Engineer: Which surface of the target does this nanobody cover? Here are the sequences.

Target, an acylphosphatase from Methanolobus: MQDVNTNAEAHASATILVSGRVQGVYFRKFTVDNATELGLTGFAKNLPDGRVEVVAEGKRADIEKLLGLLGEGPSHAAVKDLDVNWSSYSGKFTDFRIHR

Starting nanobody: QVQLQESGGGLVQAGGSLRLSCAASGSVTSSDLMGWYRQAPGKQREFVAISLDTVANPAGSVKGRFTISRDNAKNTVYLQMNSLEPEDTAVYYCNVNVGEGRYWGQGTQVTVSA

Backbone model:
Amino acid sequence: MQDVNTNAEAHASATILVSGRVQGVYFRKFTVDNATELGLTGFAKNLPDGRVEVVAEGKRADIEKLLGLLGEGPSHAAVKDLDVNWSSYSGKFTDFRIHR
Amino acid sequence: QVQLQESGGGLVQAGGSLRLSCAASGSVTSSDLMGWYRQAPGKQREFVAISLDTVANPAGSVKGRFTISRDNAKNTVYLQMNSLEPEDTAVYYCNVNVGEGRYWGQGTQVTVSA
């Protein structure tokens, strides 16, 4: 068994903190649309400090695709940082939505 | 432990090209997120590009001019920088996320003269 294949197929959780010009530019909608297309569950939430918190669960490989899309962001966003923390899959989410 | 070594920076005239390299050593695998960031004097560090095993996306501000690629056999990520502008002058940093840790290189200076 290969570690890469096992990791890619494993379900995981990631908490992603996105910094920059990322609020008020449809970043959460961009995130929800892409994450839903990828079959991920979780949420995107604006934080009081100006960051967007994204919690995404599903296959590791699909979370990695979402990370690539978050780095680009929607056209009016300017991403300054992506801080990614991996953790164990919880299975507590049933869809992907904007969290207030 | 993870160590990152950036190279390839230098002085170039506007319109020119540079290729940056970042070699990772230690417990880095092809599934670990590697990326490039940059910081101009007096400015906040900003995201430039990320590379995962199968995914590579540049930031919108450099889309079409910068290309990120990865050689998994060497645990090395590259940033090909074309059509350079004076505004691209910055220290460029390589970054990797391994498990729950973030590691940074020392940076490589890119200076673009008018």

Analyst: It covers a helix and a neighboring strand, spanning roughly target Arg60 to Val84. Binder framework residues Tyr37 and Phe47 lie against the strand, while CDR2 meets the helix. Numbering is sequential along each chain, without an antibody scheme. All structures and binding changes here are computed predictions rather than measurements.

Engineer: What does N57T+R102I do?

Analyst: It is predicted to bind worse, with no reliable pose. In the starting binder, Asn57 rests on target Gly68, while CDR3's Arg102 forms a salt bridge with target Asp81 and a hydrogen bond to the Leu82 backbone. Isoleucine's side chain can make neither bond, which may contribute.

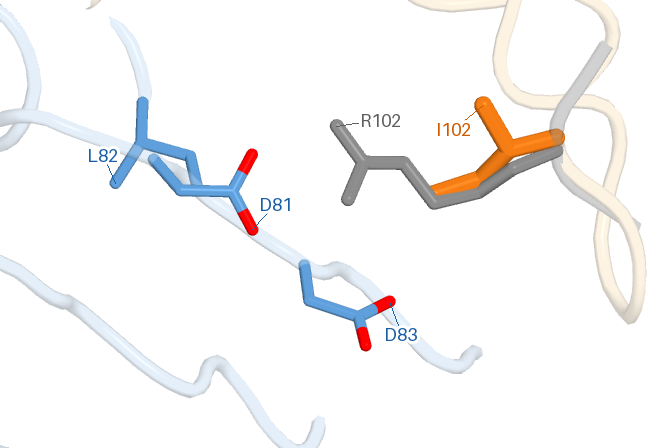
R102I is overlaid on the earlier pose, with the old side chain gray, the new one orange, and target Asp81, Leu82 and Asp83 blue. Only one of the repeated predictions is pictured each time, with dashes for its possible hydrogen bonds; the text counts only contacts that most of the models share.

Engineer: And S31H+R102Y?

Analyst: The calculation strongly disfavors it and cannot place the binder with confidence. Ser31 in CDR1 originally makes a backbone hydrogen bond to target Arg60. Both steps remove a positive charge beside target Asp81 and Asp83, a plausible shared cause, though neither isolates it.

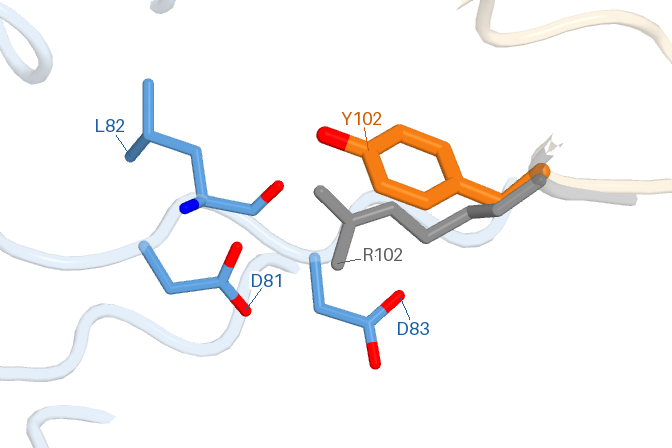
R102Y is overlaid on the earlier pose beside target Asp81, Leu82 and Asp83.

Engineer: How does V55T+G99Y fare?

Analyst: It underperforms in silico, and its placement is uncertain. Neither Val55 in CDR2 nor Gly99 in CDR3 consistently touches the target in the starting design, so the contacts don't explain this.

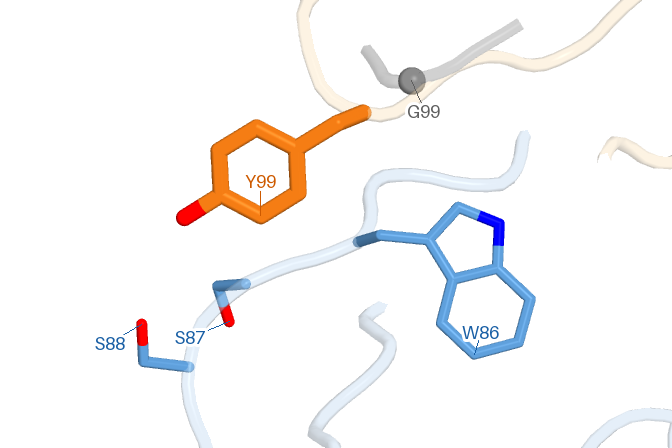
G99Y is shown with target Trp86, Ser87 and Ser88.

Engineer: What about S31R+P58A?

Analyst: It is predicted to bind better and becomes the running best. Binder Arg31 keeps the backbone hydrogen bond to target Arg60 and now lies against that residue, despite their like charges. In CDR2, Ala58 only grazes target Glu72, as proline did. Binder Val55 also gains contact with target Glu64, and binder Asn57 a hydrogen bond to target Glu72. Either swap could be responsible.

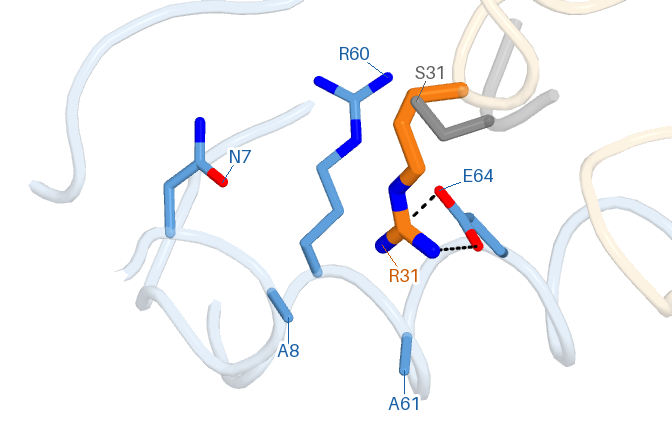
S31R is shown with target Asn7, Arg60 and Glu64.

Engineer: On that design, what does L33F+A58G give?

Analyst: The pair is predicted to be damaging. Leu33 in CDR1 sits against target Val84, whereas phenylalanine only brushes Leu82 and Val84, perhaps because a flat ring fits less well. Binder Gly58 has just faint contact with target Gly71 and Glu72, and may loosen its loop.

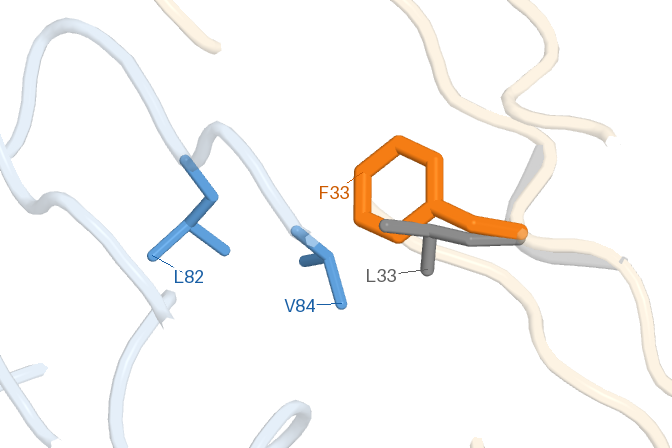
L33F is shown with target Leu82 and Val84.

Engineer: And the step I50A+N97M?

Analyst: It is predicted to bind far worse, without a dependable pose. Ile50 in CDR2 had contact with target Leu67, which the shorter alanine may not reach. Asn97 in CDR3 skimmed target Asp83 and Val84, and methionine removes its polar amide.

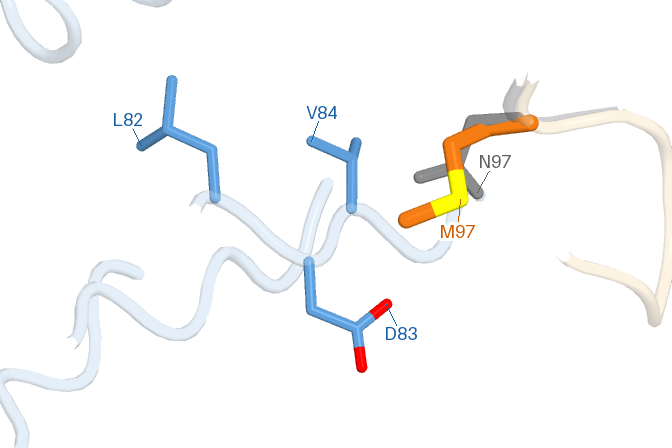
N97M is overlaid on the earlier pose beside target Leu82, Asp83 and Val84.

Engineer: How about L52H+V55S, both in CDR2?

Analyst: That underperforms badly in silico, leaving the binding arrangement unclear. Binder Leu52 and Val55 nestle against target Glu64, with Val55 also reaching target Lys65. Those charged residues have hydrocarbon stems, which polar replacements may cover less well.

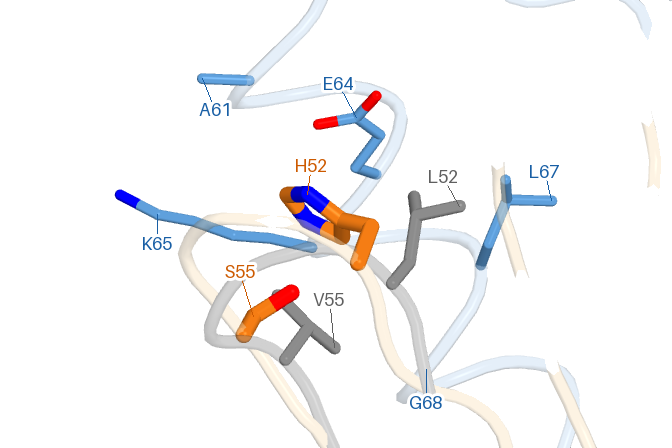
L52H+V55S is shown with target Glu64, Lys65 and Leu67.

Engineer: What happens with D53N+N57E, in the same loop?

Analyst: The calculation disfavors it. Binder Asn53 replaces a like-charge encounter with target Glu64 by a hydrogen bond. However, binder Glu57 loses asparagine's hydrogen bonds to target Glu72 and the Gly68 backbone, and brings negative charge next to Glu72. That cost may outweigh the relief.

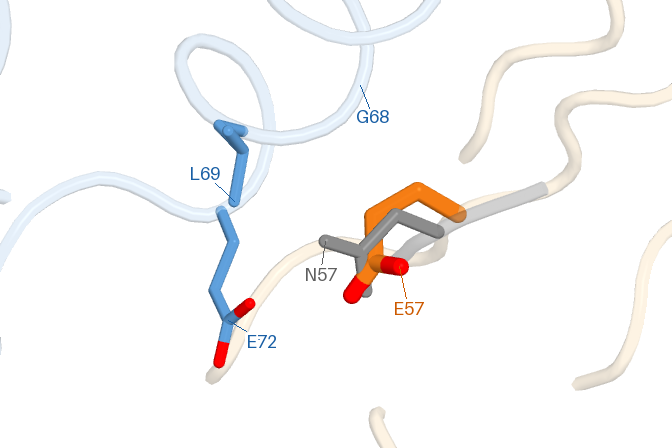
N57E is shown with target Gly68, Leu69 and Glu72.

Engineer: And N97Q alone?

Analyst: It is predicted to bind far better and joins the running best. Where asparagine scarcely reached the strand, binder Gln97 hydrogen-bonds to the backbone of target Leu82 and Val84. This single swap earns the credit, probably because one extra methylene brings the amide within range of the strand's backbone groups. Methionine has similar length but lacks that amide.

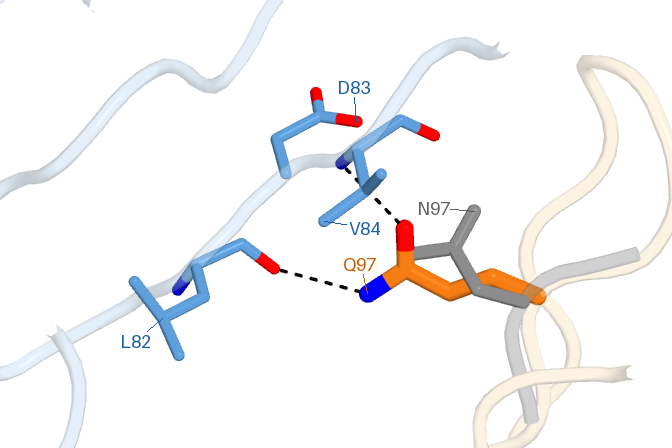
N97Q is shown with target Leu82, Asp83 and Val84.

Engineer: What comes of D32N+T54L?

Analyst: It is predicted to be very damaging. Binder position 32 has no stable contact either way. Thr54 in CDR2, though, hydrogen-bonds to target Glu64 through both backbone and side chain, and leucine loses both. Binder Leu33, Tyr37 and Phe47 also lose strand contacts, suggesting that the disturbance spreads across the interface.

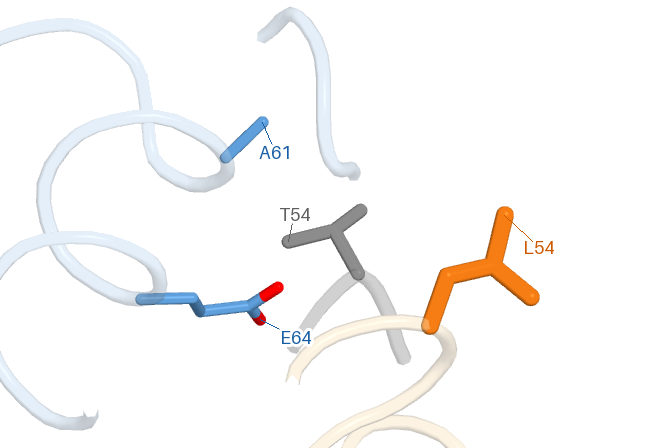
T54L is shown with target Ala61 and Glu64.

Engineer: How does L33I+A56Q compare?

Analyst: It outperforms the running best in silico, so both swaps carry forward. Binder Ile33 rests on target Val84 as leucine did, and position 56 in CDR2 still makes no lasting contact. New backbone hydrogen bonds link binder Phe47 to target Val79 and binder Asp53 to target Glu64. The binder may be seated better, though neither swap can be singled out.

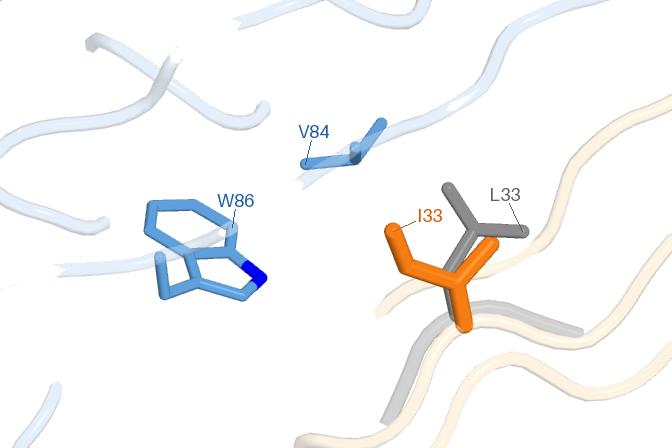
L33I is shown with target Val84 and Trp86.

Engineer: What about R31I+L52A?

Analyst: It is predicted to bind worse. Binder Ile31 gives up arginine's contacts with target Asn7 and Arg60, while binder Ala52 still meets target Glu64 but falls short of Leu67. Other contacts shift, and a new salt bridge from binder Asp32 to target Arg60 apparently doesn't compensate.

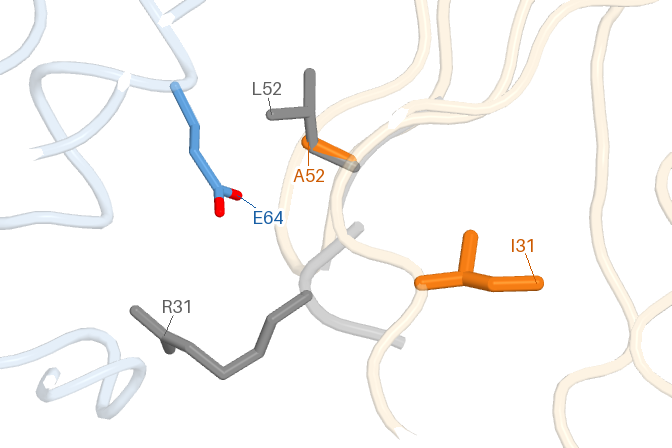
R31I+L52A is shown with target Glu64, the old binder overlaid on the new pose.

Engineer: And L52I+V55F?

Analyst: It is heavily disfavored by the calculation. Binder Ile52 keeps leucine's partners, but Phe55 lies on target Lys65 and Gly68 instead of Glu64 and Lys65. Backbone hydrogen bonds from binder Asp53 and Thr54 to target Glu64 disappear, as does binder Phe47's to target Val79. The ring may displace CDR2, even though binder Arg31 gains a salt bridge to target Glu64.

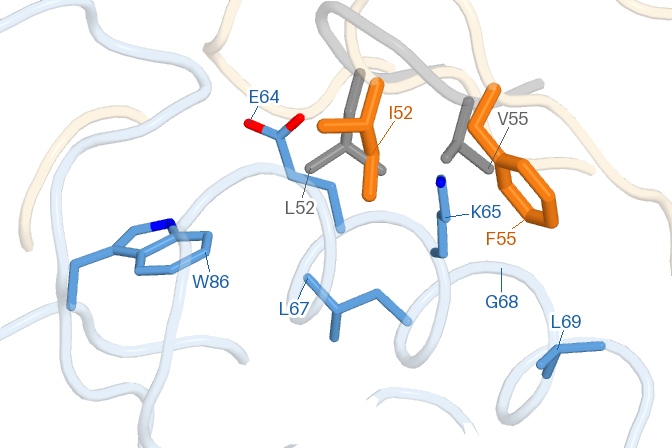
L52I+V55F is shown with target Glu64, Lys65, Leu67 and Gly68.

Engineer: What does I33W+A58S do?

Analyst: It underperforms in silico. Binder Trp33 reaches target Leu82 as well as Val84, and binder Ser58 hardly meets target Glu72. Salt bridges appear to target Glu64 and Lys80, yet the same backbone bonds vanish as in the previous step. Added bulk may spoil the seating.

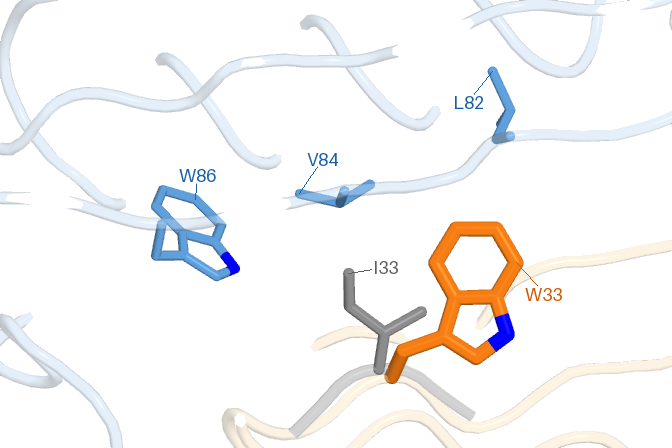
I33W is shown with target Leu82, Val84 and Trp86.

Engineer: How does L52W+V55E fare?

Analyst: It is predicted to bind much worse, and no trustworthy pose emerges. Tryptophan may crowd the spot where binder Leu52 meets target Glu64 and Leu67. Glutamate would put an acid where binder Val55 touches target Glu64 and Lys65, possibly repelling the former.

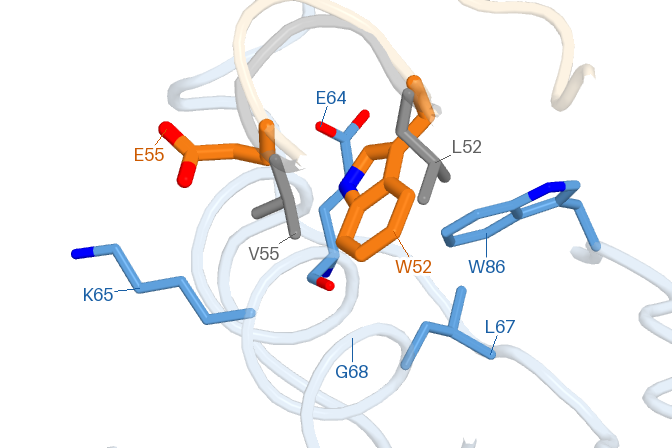
L52W+V55E is overlaid on the earlier pose beside target Glu64, Lys65 and Leu67.

Engineer: And R31M+I50R?

Analyst: The calculation sharply disfavors it, with the pose unresolved. Methionine replaces the arginine that meets target Asn7 and Arg60. Binder Ile50 only lightly touches target Leu67, Gly68 and Leu82, but that nonpolar patch probably accommodates a long, charged side chain poorly.

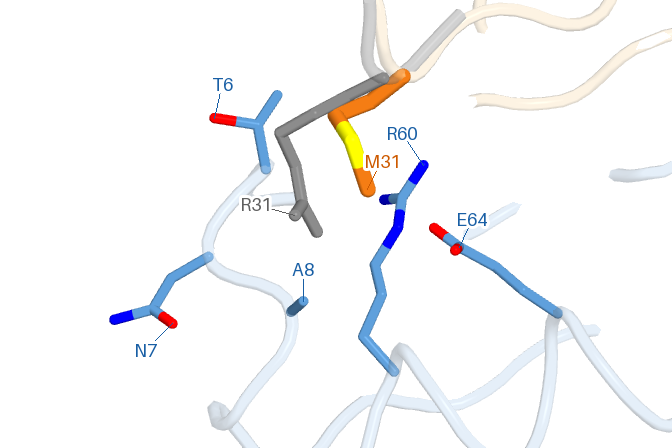
R31M is shown with target Asn7, Arg60 and Glu64.

Engineer: Which design comes out best overall?

Analyst: The one carrying S31R+L33I+A56Q+P58A+N97Q, which is predicted to bind far better than the start, with a confidently modelled interface.

Its sequence is: QVQLQESGGGLVQAGGSLRLSCAASGSVTSRDIMGWYRQAPGKQREFVAISLDTVQNAAGSVKGRFTISRDNAKNTVYLQMNSLEPEDTAVYYCNVQVGEGRYWGQGTQVTVSA

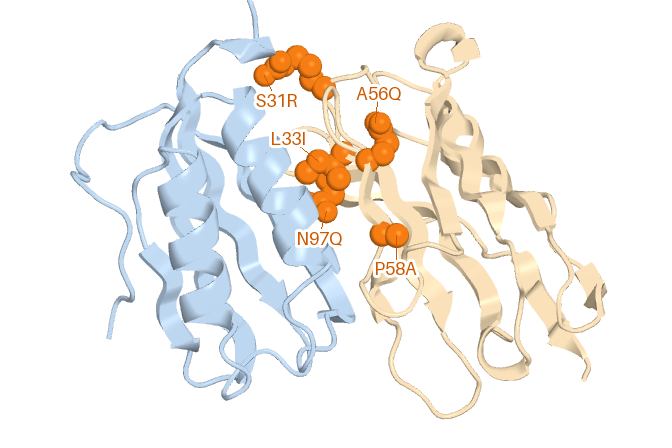
The final complex shows the target in pale blue and the binder in pale orange, with changed side chains as orange spheres.

Engineer: So what does this target want from a binder?

Analyst: Along the strand, the predictions favor hydrogen bonds to the target's backbone. Binder Gln97 is the clearest case, alongside Tyr37 and the backbone of Phe47. They also favor binder Arg102's positive charge at target Asp81, and aliphatic Ile33 against target Val84.

Along the helix, they favor medium-sized aliphatic side chains at binder positions 50, 52 and 55, with hydrogen bonds from binder Thr54 to target Glu64 and from binder Asn57 to target Gly68 and Glu72. Binder Arg31 covers target Asn7 and Arg60, and binder Lys63 pairs with target Glu72.

In the binder, they disfavor aromatic rings at 33, 52 or 55, acids at 55 or 57, charge at 50, and losing the polar groups at 54, 97 or 102. Apart from N97Q, every swap comes paired with another, so these individual preferences remain inferences.